Student: Which surface does this antibody Fv cover on its target, a bacterial beta/gamma crystallin?

The target sequence is: MKKYAVMILCQLCMLMYSATAMAATAINADGYYKGIKLCGKVKVVEHFADIKVKVVESFPDLRVKVVNAFPDAIGKWQFVEHGEDFTVQFVESFPDIKIKYVESFPGVE

The starting binder is: VH: EVTLKESGPALVKPTQTLTLTCTFSGFEFSTSGVALGWIRQPPGKALEWLANIWSSDKKNYNPSLKNRLTISKDTSKNQVVLTMTNMDPVDTATYYCARENHIGTDVWGQGTMVTVSS VL: DIQMTQSPSSLSASVGDRVTITCLASEDVSLLLAWYQQKPGKAPKLLIYAADTLQSGVPSRFSGSGSGTDYTLTISSLQPEDFATYYCQQKKKTPYTFGGGTKVEIK

Predicted starting complex, target first:
């Protein structure tokens, strides 16, 4: 009886940990979101973007530095009209990732 | 085609409250990642940003006018409303409704001229 | 609030001239800067966002440059239809303040 209760409790902890970890890990440690490297040329679109983005003032998933050339590190985004590496749509609800614009130290939180 | 149209009184007396309505069409406000807002321009003078509202109901106001401005939306009517209290002759301007996102303001209404005079 | 100072306030130039307009921010705006063109009696029109990215449909003679606090709009070869007032606007933080404008007159 107590042995099975301990096993069930460990099972529940593992399930809760897995659910929490999946919910908290929008961007992997290498700076990818679902196979998309989060640096490069970015086009803003109104619908059907690769990534839905919410701009926040605290607790971002990614710190973004806007650049005009060499968007070659995670979080360095160059906004373009054509020739984009990926598309983003700004949203206020149900974002894929949360970003904060920064002057220094772009990257994963 | 995205359109924004301002409506409201052309003449307001000092101390009265101005109410301006922006009617929008051609885009889905709740899902487009944009805000709707208001910008004014006194005759012969520069543009002044006033306020915006997001579909989430998040609102931002110019602090120099904060106690005088209220922005609201009615998504069932495709409208955004600006209210500005205690109007003064210095508030005489063309008032623009505008659509903006975090990087620019891409759609502007034609503007409506509001004169504040006795 | 971020103060935006534009210069010159007005200029006069000939068709074909290179025109440069500057915008100085009171603090770093991190390339979150837009340029607008406004013709008399009309609403402003977005030309450039993110400091140097041309809006769709804007002629390539318009270009933007700068970083930090100092930004520039350049018209490489002025055309008669470029008679207008030009405004910068920072998009770093609310209130999204505009510069004082630069009136460009064609000789």
């Amino acid at each position: 009886m107590k042995k099975y209760a301990v096993m069930i409790l460990c099972q529940l902890c593992m399930l809760m940990y897995s659910a929490t970890a999946m919910a908290a890990t929008a961007i992997n440690a290498d700076g990818y979101y679902k196979g998309i490297k989060l640096c490069g040329k970015v086009k803003v679109v109104e619908h059907f973007a690769d990534i839905k983005v919410k701009v926040v003032e605290s607790f971002p998933d990614l710190r973004v530095k806007v650049v005009n050339a060499f968007p070659d590190a995670i979080g360095k985004w160059q906004f373009v009209e054509h020739g984009e590496d990926f598309t983003v749509q700004f949203v206020e609800s149900f974002p894929d990732i949360k970003i904060k614009y920064v002057e220094s130290f772009p990257g994963v939180e | 085609e995205v359109t924004l149209k301002e409506s409201g009184p052309a003449l307001v007396k000092p101390t009265q409250t101005l109410t301006l309505t922006c009617t929008f069409s051609g885009f889905e406000f709740s899902t487009s990642g944009v805000a709707l807002g208001w910008i004014r321009q006194p005759p012969g003078k520069a543009l002044e940003w006033l306020a915006n509202i997001w579909s989430s109901d998040k609102k931002n106001y110019n602090p120099s006018l904060k106690n005088r401005l209220t922005i609201s939306k009615d998504t069932s009517k495709n409208q955004v409303v600006l209210t500005m209290t205690n109007m003064d002759p210095v508030d005489t301007a063309t008032y623009y409704c505008a659509r903006e996102n975090h990087i620019g303001t891409d759609v502007w209404g034609q503007g409506t001229m509001v004169t504040v005079s006795s | 609030d971020i103060q935006m100072t534009q210069s010159p306030s007005s200029l006069s130039a000939s068709v074909g001239d290179r025109v440069t307009i500057t915008c100085l921010a009171s603090e770093d705006v991190s390339l979150l800067l837009a340029w607008y063109q406004q013709k008399p009696g009309k609403a402003p029109k977005l030309l450039i966002y993110a400091a140097d990215t041309l809006q769709s449909g804007v002629p390539s003679r318009f270009s933007g440059s700068g970083s930090g606090t100092d930004y520039t709009l350049t018209i490489s070869s002025l055309q008669p239809e470029d008679f207008a007032t030009y405004y910068c606007q920072q998009k770093k933080k609310t209130p999204y303040t505009f510069g004082g404008g630069t009136k460009v007159e064609i000789k």

Tutor: It covers strands bearing valines and aromatic residues, including target V66, F79, F90 and Y101, and loops carrying the acidic target residues E46, E81, E92 and E103. Numbering is sequential along each chain, with binder residues marked heavy or light. All the structures and binding effects we discuss are computed predictions, not measurements.

Student: Where does the heavy S32H mutant land relative to the starting design?

Tutor: Below it in predicted binding. This CDR-H1 serine sits at the edge of contact with target E46, H47, Q89 and F90. A histidine ring may be too large there, but the mutant has no reliable pose to confirm that.

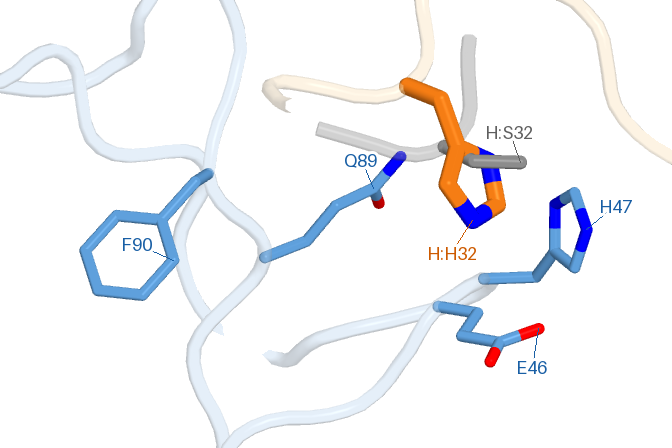
Heavy S32H is shown with the old side chain gray, the new one orange, and target E46, H47, Q89 and F90 blue. Dashes in these pictures mark polar contacts in a single prediction; only those that persist from model to model count as bonds in the text.

Student: How does light D52S/K92L stack up against the start?

Tutor: It is predicted far ahead, and both substitutions carry forward. Light 52 in CDR-L2 only grazes target N68 as either residue. In CDR-L3, light K92 gives up a salt bridge with target E103, and the leucine just brushes target Y101. A backbone hydrogen bond between heavy G33 and target F90 also goes. These contacts don't explain the gain, and neither substitution can take sole credit.

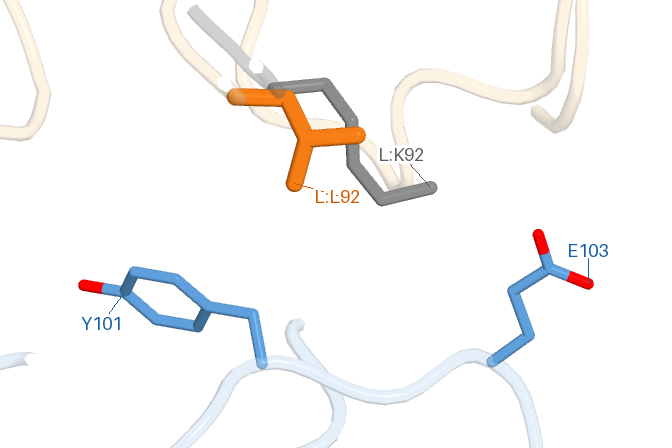
Light K92L is shown with target Y101 and E103.

Student: Could light L31G cost the binder some of its grip?

Tutor: No, the modelled grip tightens, making this the best design so far. The CDR-L1 leucine rests against target V66 and V67, whereas glycine only skims target V66 and E103. Light D28 and L32 lose packing too, but light S30 settles against target Y101 and V102, and the light G68 backbone hydrogen-bonds to target E103. Removing the side chain plausibly lets the loop seat differently.

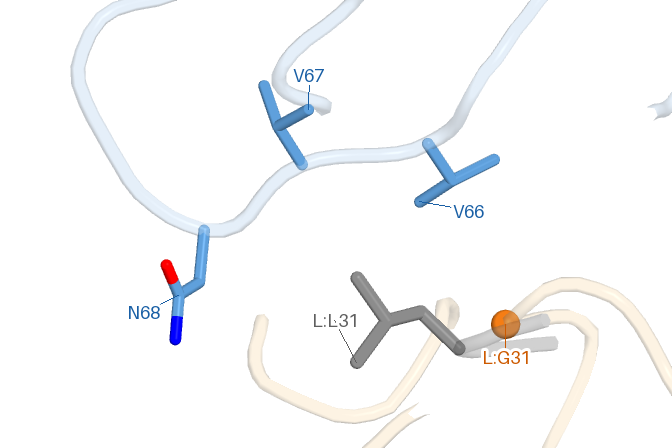
Light L31G is shown with target V66, V67 and N68.

Student: Does binding survive light D28G intact?

Tutor: No, it is predicted to weaken. This CDR-L1 aspartate lies near target E103, so removing a like charge might seem helpful. But the binder adopts a different pose, with the glycine faintly touching target E92. Perhaps the aspartate helps hold the loop's shape.

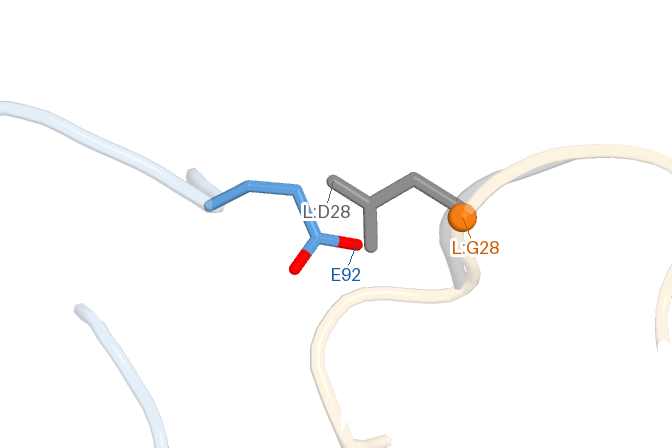
Light D28G is shown with target E92, the old binder overlaid on the new pose.

Student: What should light T53V do to complex formation?

Tutor: Complex formation is predicted to be strongly disfavoured. This CDR-L2 threonine lies against target F79 and V80 and hydrogen-bonds to the F79 backbone. Valine has nearly the same shape and keeps the packing, but lacks the hydroxyl, which suggests that the bond matters. Heavy S32 also loses its hydrogen bond and packing with target E46.

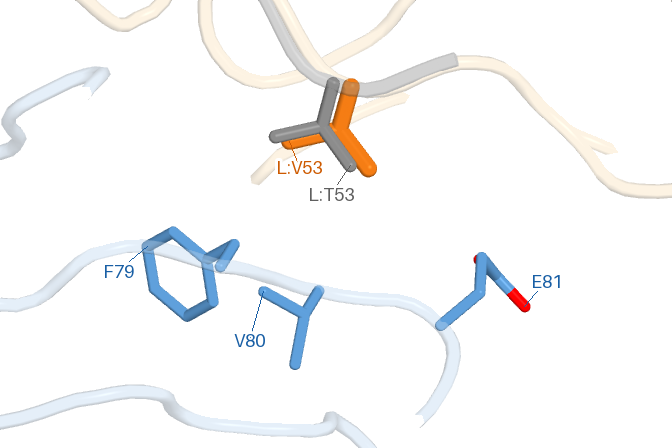
Light T53V is shown with target F79, V80 and E81.

Student: Where does light S30T land relative to the best design so far?

Tutor: Below it, by prediction. Both serine and threonine sit against target Y101 and V102, so the contacts offer no clear reason. The extra methyl group may fit this part of CDR-L1 less comfortably.

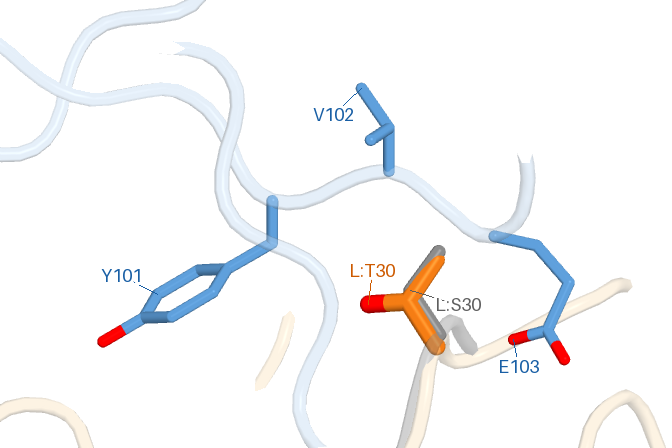
Light S30T is shown with target Y101, V102 and E103.

Student: How does heavy G33D/light G31A compare on binding?

Tutor: It is computed to fall far behind. Both glycines make only marginal contact. The CDR-H1 aspartate packs against target F90 and V91, with a backbone-to-backbone hydrogen bond to F90, while the alanine meets target V66. However, heavy T31 loses its backbone hydrogen bond to target Q89, and heavy S32 loses its hold on target E46. The added side chains may displace their neighbours, though their effects can't be separated.

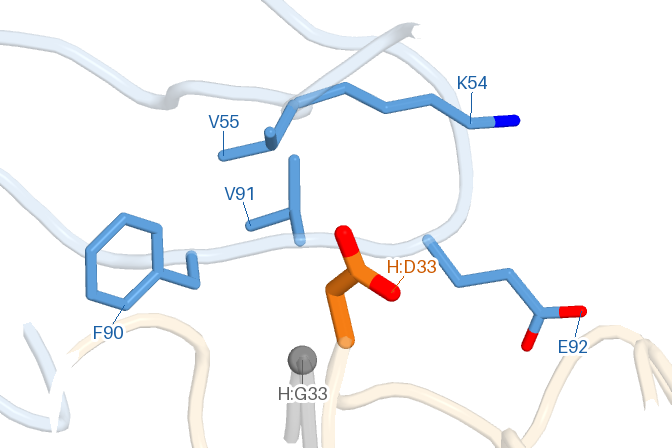
Heavy G33D is shown with target F90, V91 and nearby residues, the old binder overlaid on the new pose.

Student: Could light L92K/K93T loosen the grip?

Tutor: Yes, it loosens in the model. Lysine returns to light 92 without recovering its salt bridge, and a glancing contact with target Y101 becomes one with target F90. Light 93 loses its faint touch on target E57. That fits a preference for leucine at light 92, but again two substitutions move together.

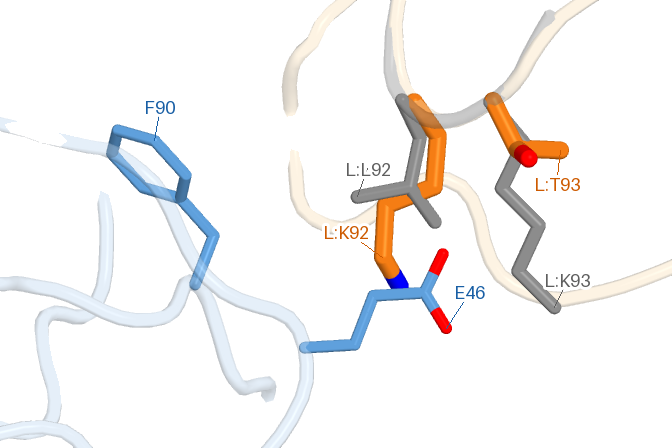
Light L92K/K93T is shown with target E46 and F90, the old binder overlaid on the new pose.

Student: Does binding hold up with light T53I?

Tutor: No, predicted binding drops sharply. The mutant can't be placed with confidence, so its contacts are unknown. Like valine, though, isoleucine has no hydroxyl to offer the target F79 backbone, and that could explain both results.

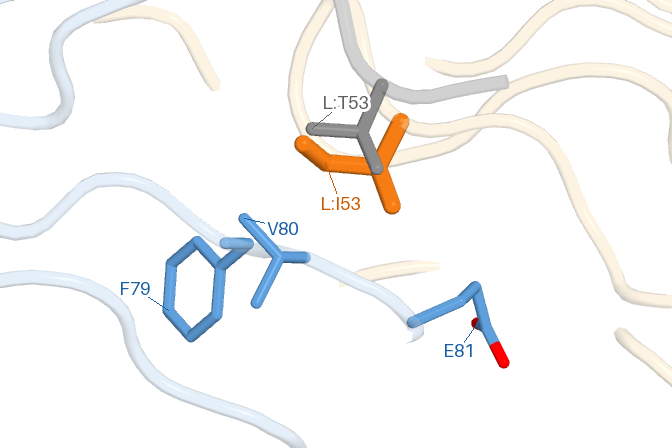
Light T53I is shown with target F79, V80 and E81.

Student: What is the prediction for complex formation with light A50Y?

Tutor: It is expected to be much less favourable. The small CDR-L2 alanine lies directly against target F79. No dependable pose emerges for tyrosine, but a reasonable inference is that a space suited to a methyl group can't take an aromatic ring.

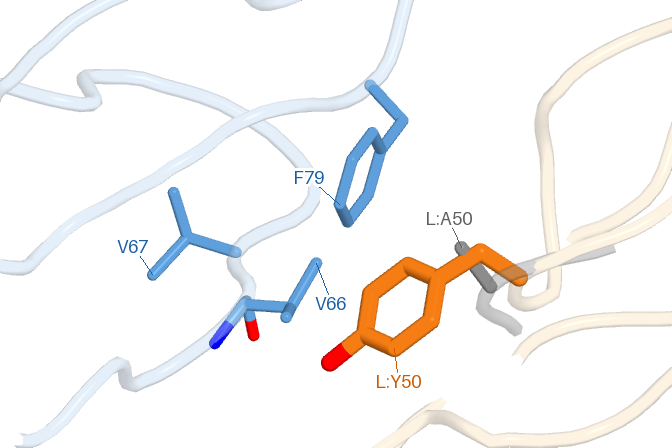
Light A50Y is shown with target V66, V67 and F79.

Student: Where does heavy E28W/light Y49R land?

Tutor: Its predicted binding is below that of the best design so far. In CDR-H1, tryptophan packs against target H47, which the glutamate hardly reaches. Framework residue light Y49 trades its hydrogen bond and packing with target E81 for an arginine salt bridge, and light S52 gains contact with target N68. Burying charges costs hydration, so a salt bridge need not beat a well-placed tyrosine, but either substitution could be responsible.

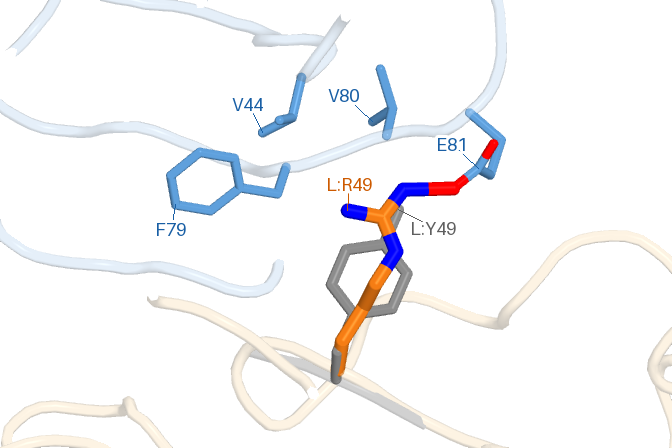
Light Y49R is shown with target V44, F79, V80 and E81.

Student: How does light S30Y/L92I stack up?

Tutor: Far behind, according to the prediction. Light S30's packing against target Y101 and V102 goes, as does light L92's slight contact with target Y101, and neither replacement finds a steady partner. The pose shifts, separating heavy S32 from target E46 and heavy N101 from target F90. Tyrosine's bulk is a possible cause, but the isoleucine may contribute.

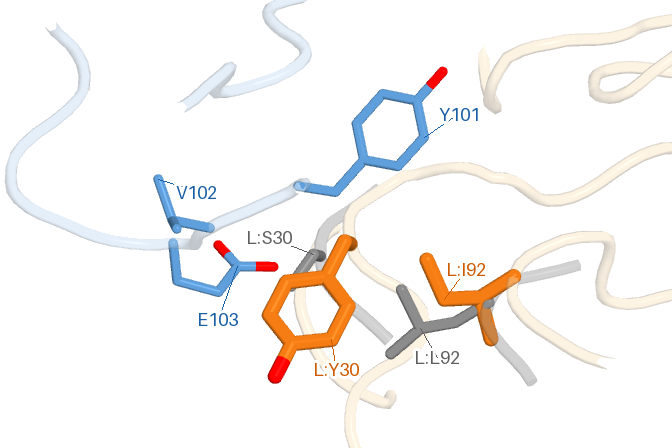
Light S30Y/L92I is shown with target Y101, V102 and E103.

Student: Could light S30V/L54K cost the binder some grip?

Tutor: Yes, the computed grip loosens greatly. The binder shifts, taking light 30 from target Y101 and V102 to target F90 and V91. Light 54 in CDR-L2 stays peripheral, near target E103 instead of E81. Heavy I103 loses target V44, light T53 loses target V80, and light G68 loses its hydrogen bond to target E103. The disruption spans both chains and can't be assigned to one substitution.

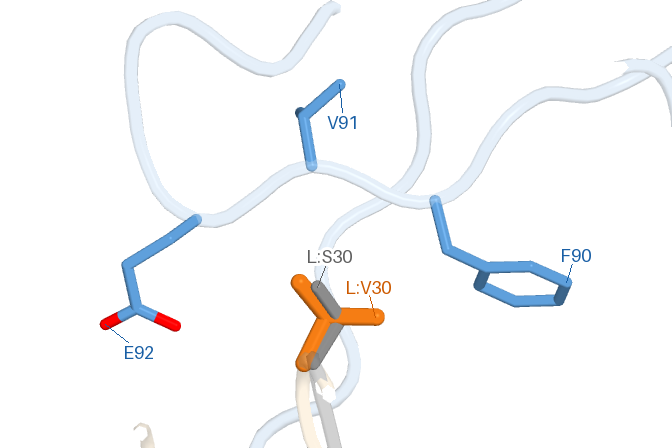
Light S30V is shown with target F90, V91 and E92, the old binder overlaid on the new pose.

Student: Does binding survive heavy E28L/light S30E intact?

Tutor: No, it is expected to weaken. Leucine at heavy 28 makes fuller contact with target H47. Glutamate at light 30 keeps the packing against target Y101 and V102, and adds packing with target E103 and a hydrogen bond to its backbone. It also brings two negative charges together, which may outweigh those gains, although the leucine's share is unknown.

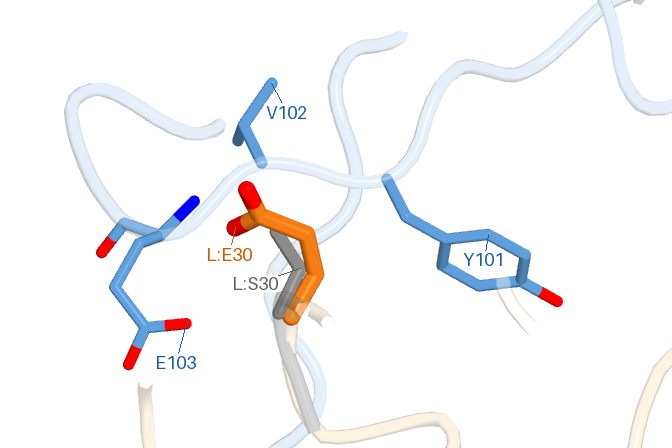
Light S30E is shown with target Y101, V102 and E103.

Student: What should heavy G104S/D106A do to complex formation?

Tutor: Complex formation is predicted to be favoured, and both substitutions are kept. Neither CDR-H3 position touches the target steadily before or after, and heavy S32 loses its hydrogen bond to target E46, so the contacts leave the gain unexplained. Heavy D106 does lie near target E46 in the starting design. Removing its charge might ease repulsion, or the pair might alter the loop's shape.

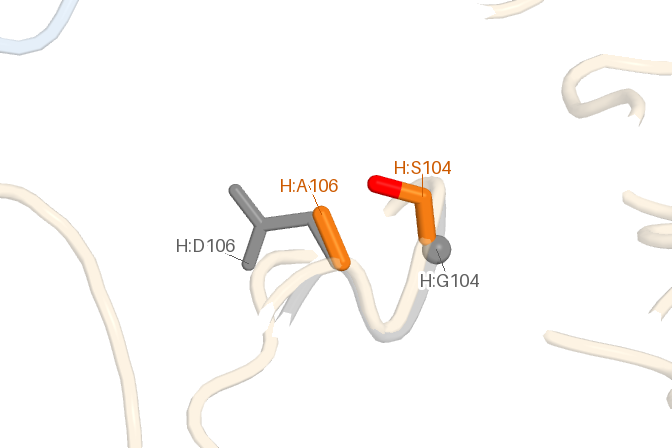
Heavy G104S/D106A is shown, with no target residue close enough to be drawn.

Student: Which design ranks highest overall?

Tutor: The one combining light L31G/D52S/K92L with heavy G104S/D106A. It is predicted to bind far better than the start, and its interface is modelled with confidence.

Its sequence is: VH: EVTLKESGPALVKPTQTLTLTCTFSGFEFSTSGVALGWIRQPPGKALEWLANIWSSDKKNYNPSLKNRLTISKDTSKNQVVLTMTNMDPVDTATYYCARENHISTAVWGQGTMVTVSS VL: DIQMTQSPSSLSASVGDRVTITCLASEDVSGLLAWYQQKPGKAPKLLIYAASTLQSGVPSRFSGSGSGTDYTLTISSLQPEDFATYYCQQKLKTPYTFGGGTKVEIK

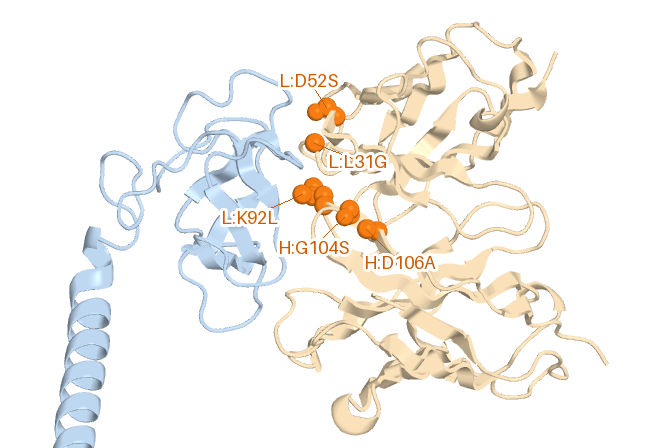
The whole final complex is shown with the target pale blue, the binder pale orange, and side chains that differ from the start as orange spheres.

Student: So what does this target want from a binder?

Tutor: The predictions favour CDR-H3 covering the hydrophobic strands, with heavy I103 against target V44, F79 and F90, heavy H102 against target V55 and F90, and heavy N101 against target F90. Around them, heavy R99 pairs with target E46, heavy W54, S56 and H102 meet target E92, and the heavy T31 backbone bonds to target Q89. None of these positions is varied here, so their roles rest on modelled contacts alone.

On the light chain, the predictions favour a hydroxyl at light 53 for the target F79 backbone, a small alanine at light 50, glycine at light 31, and serine at light 30 against target Y101 and V102. Light D28 is preferred to glycine despite its acidic neighbour. Support for light Y49, S52 and L92, and for heavy S104 and A106, comes only from paired substitutions.

They argue against enlarging the small residues in CDR-H1 and CDR-L1, putting a ring at light 50, or making light 53 purely hydrophobic. A new local contact can come with weaker predicted binding, so judge each substitution by what happens across the whole interface.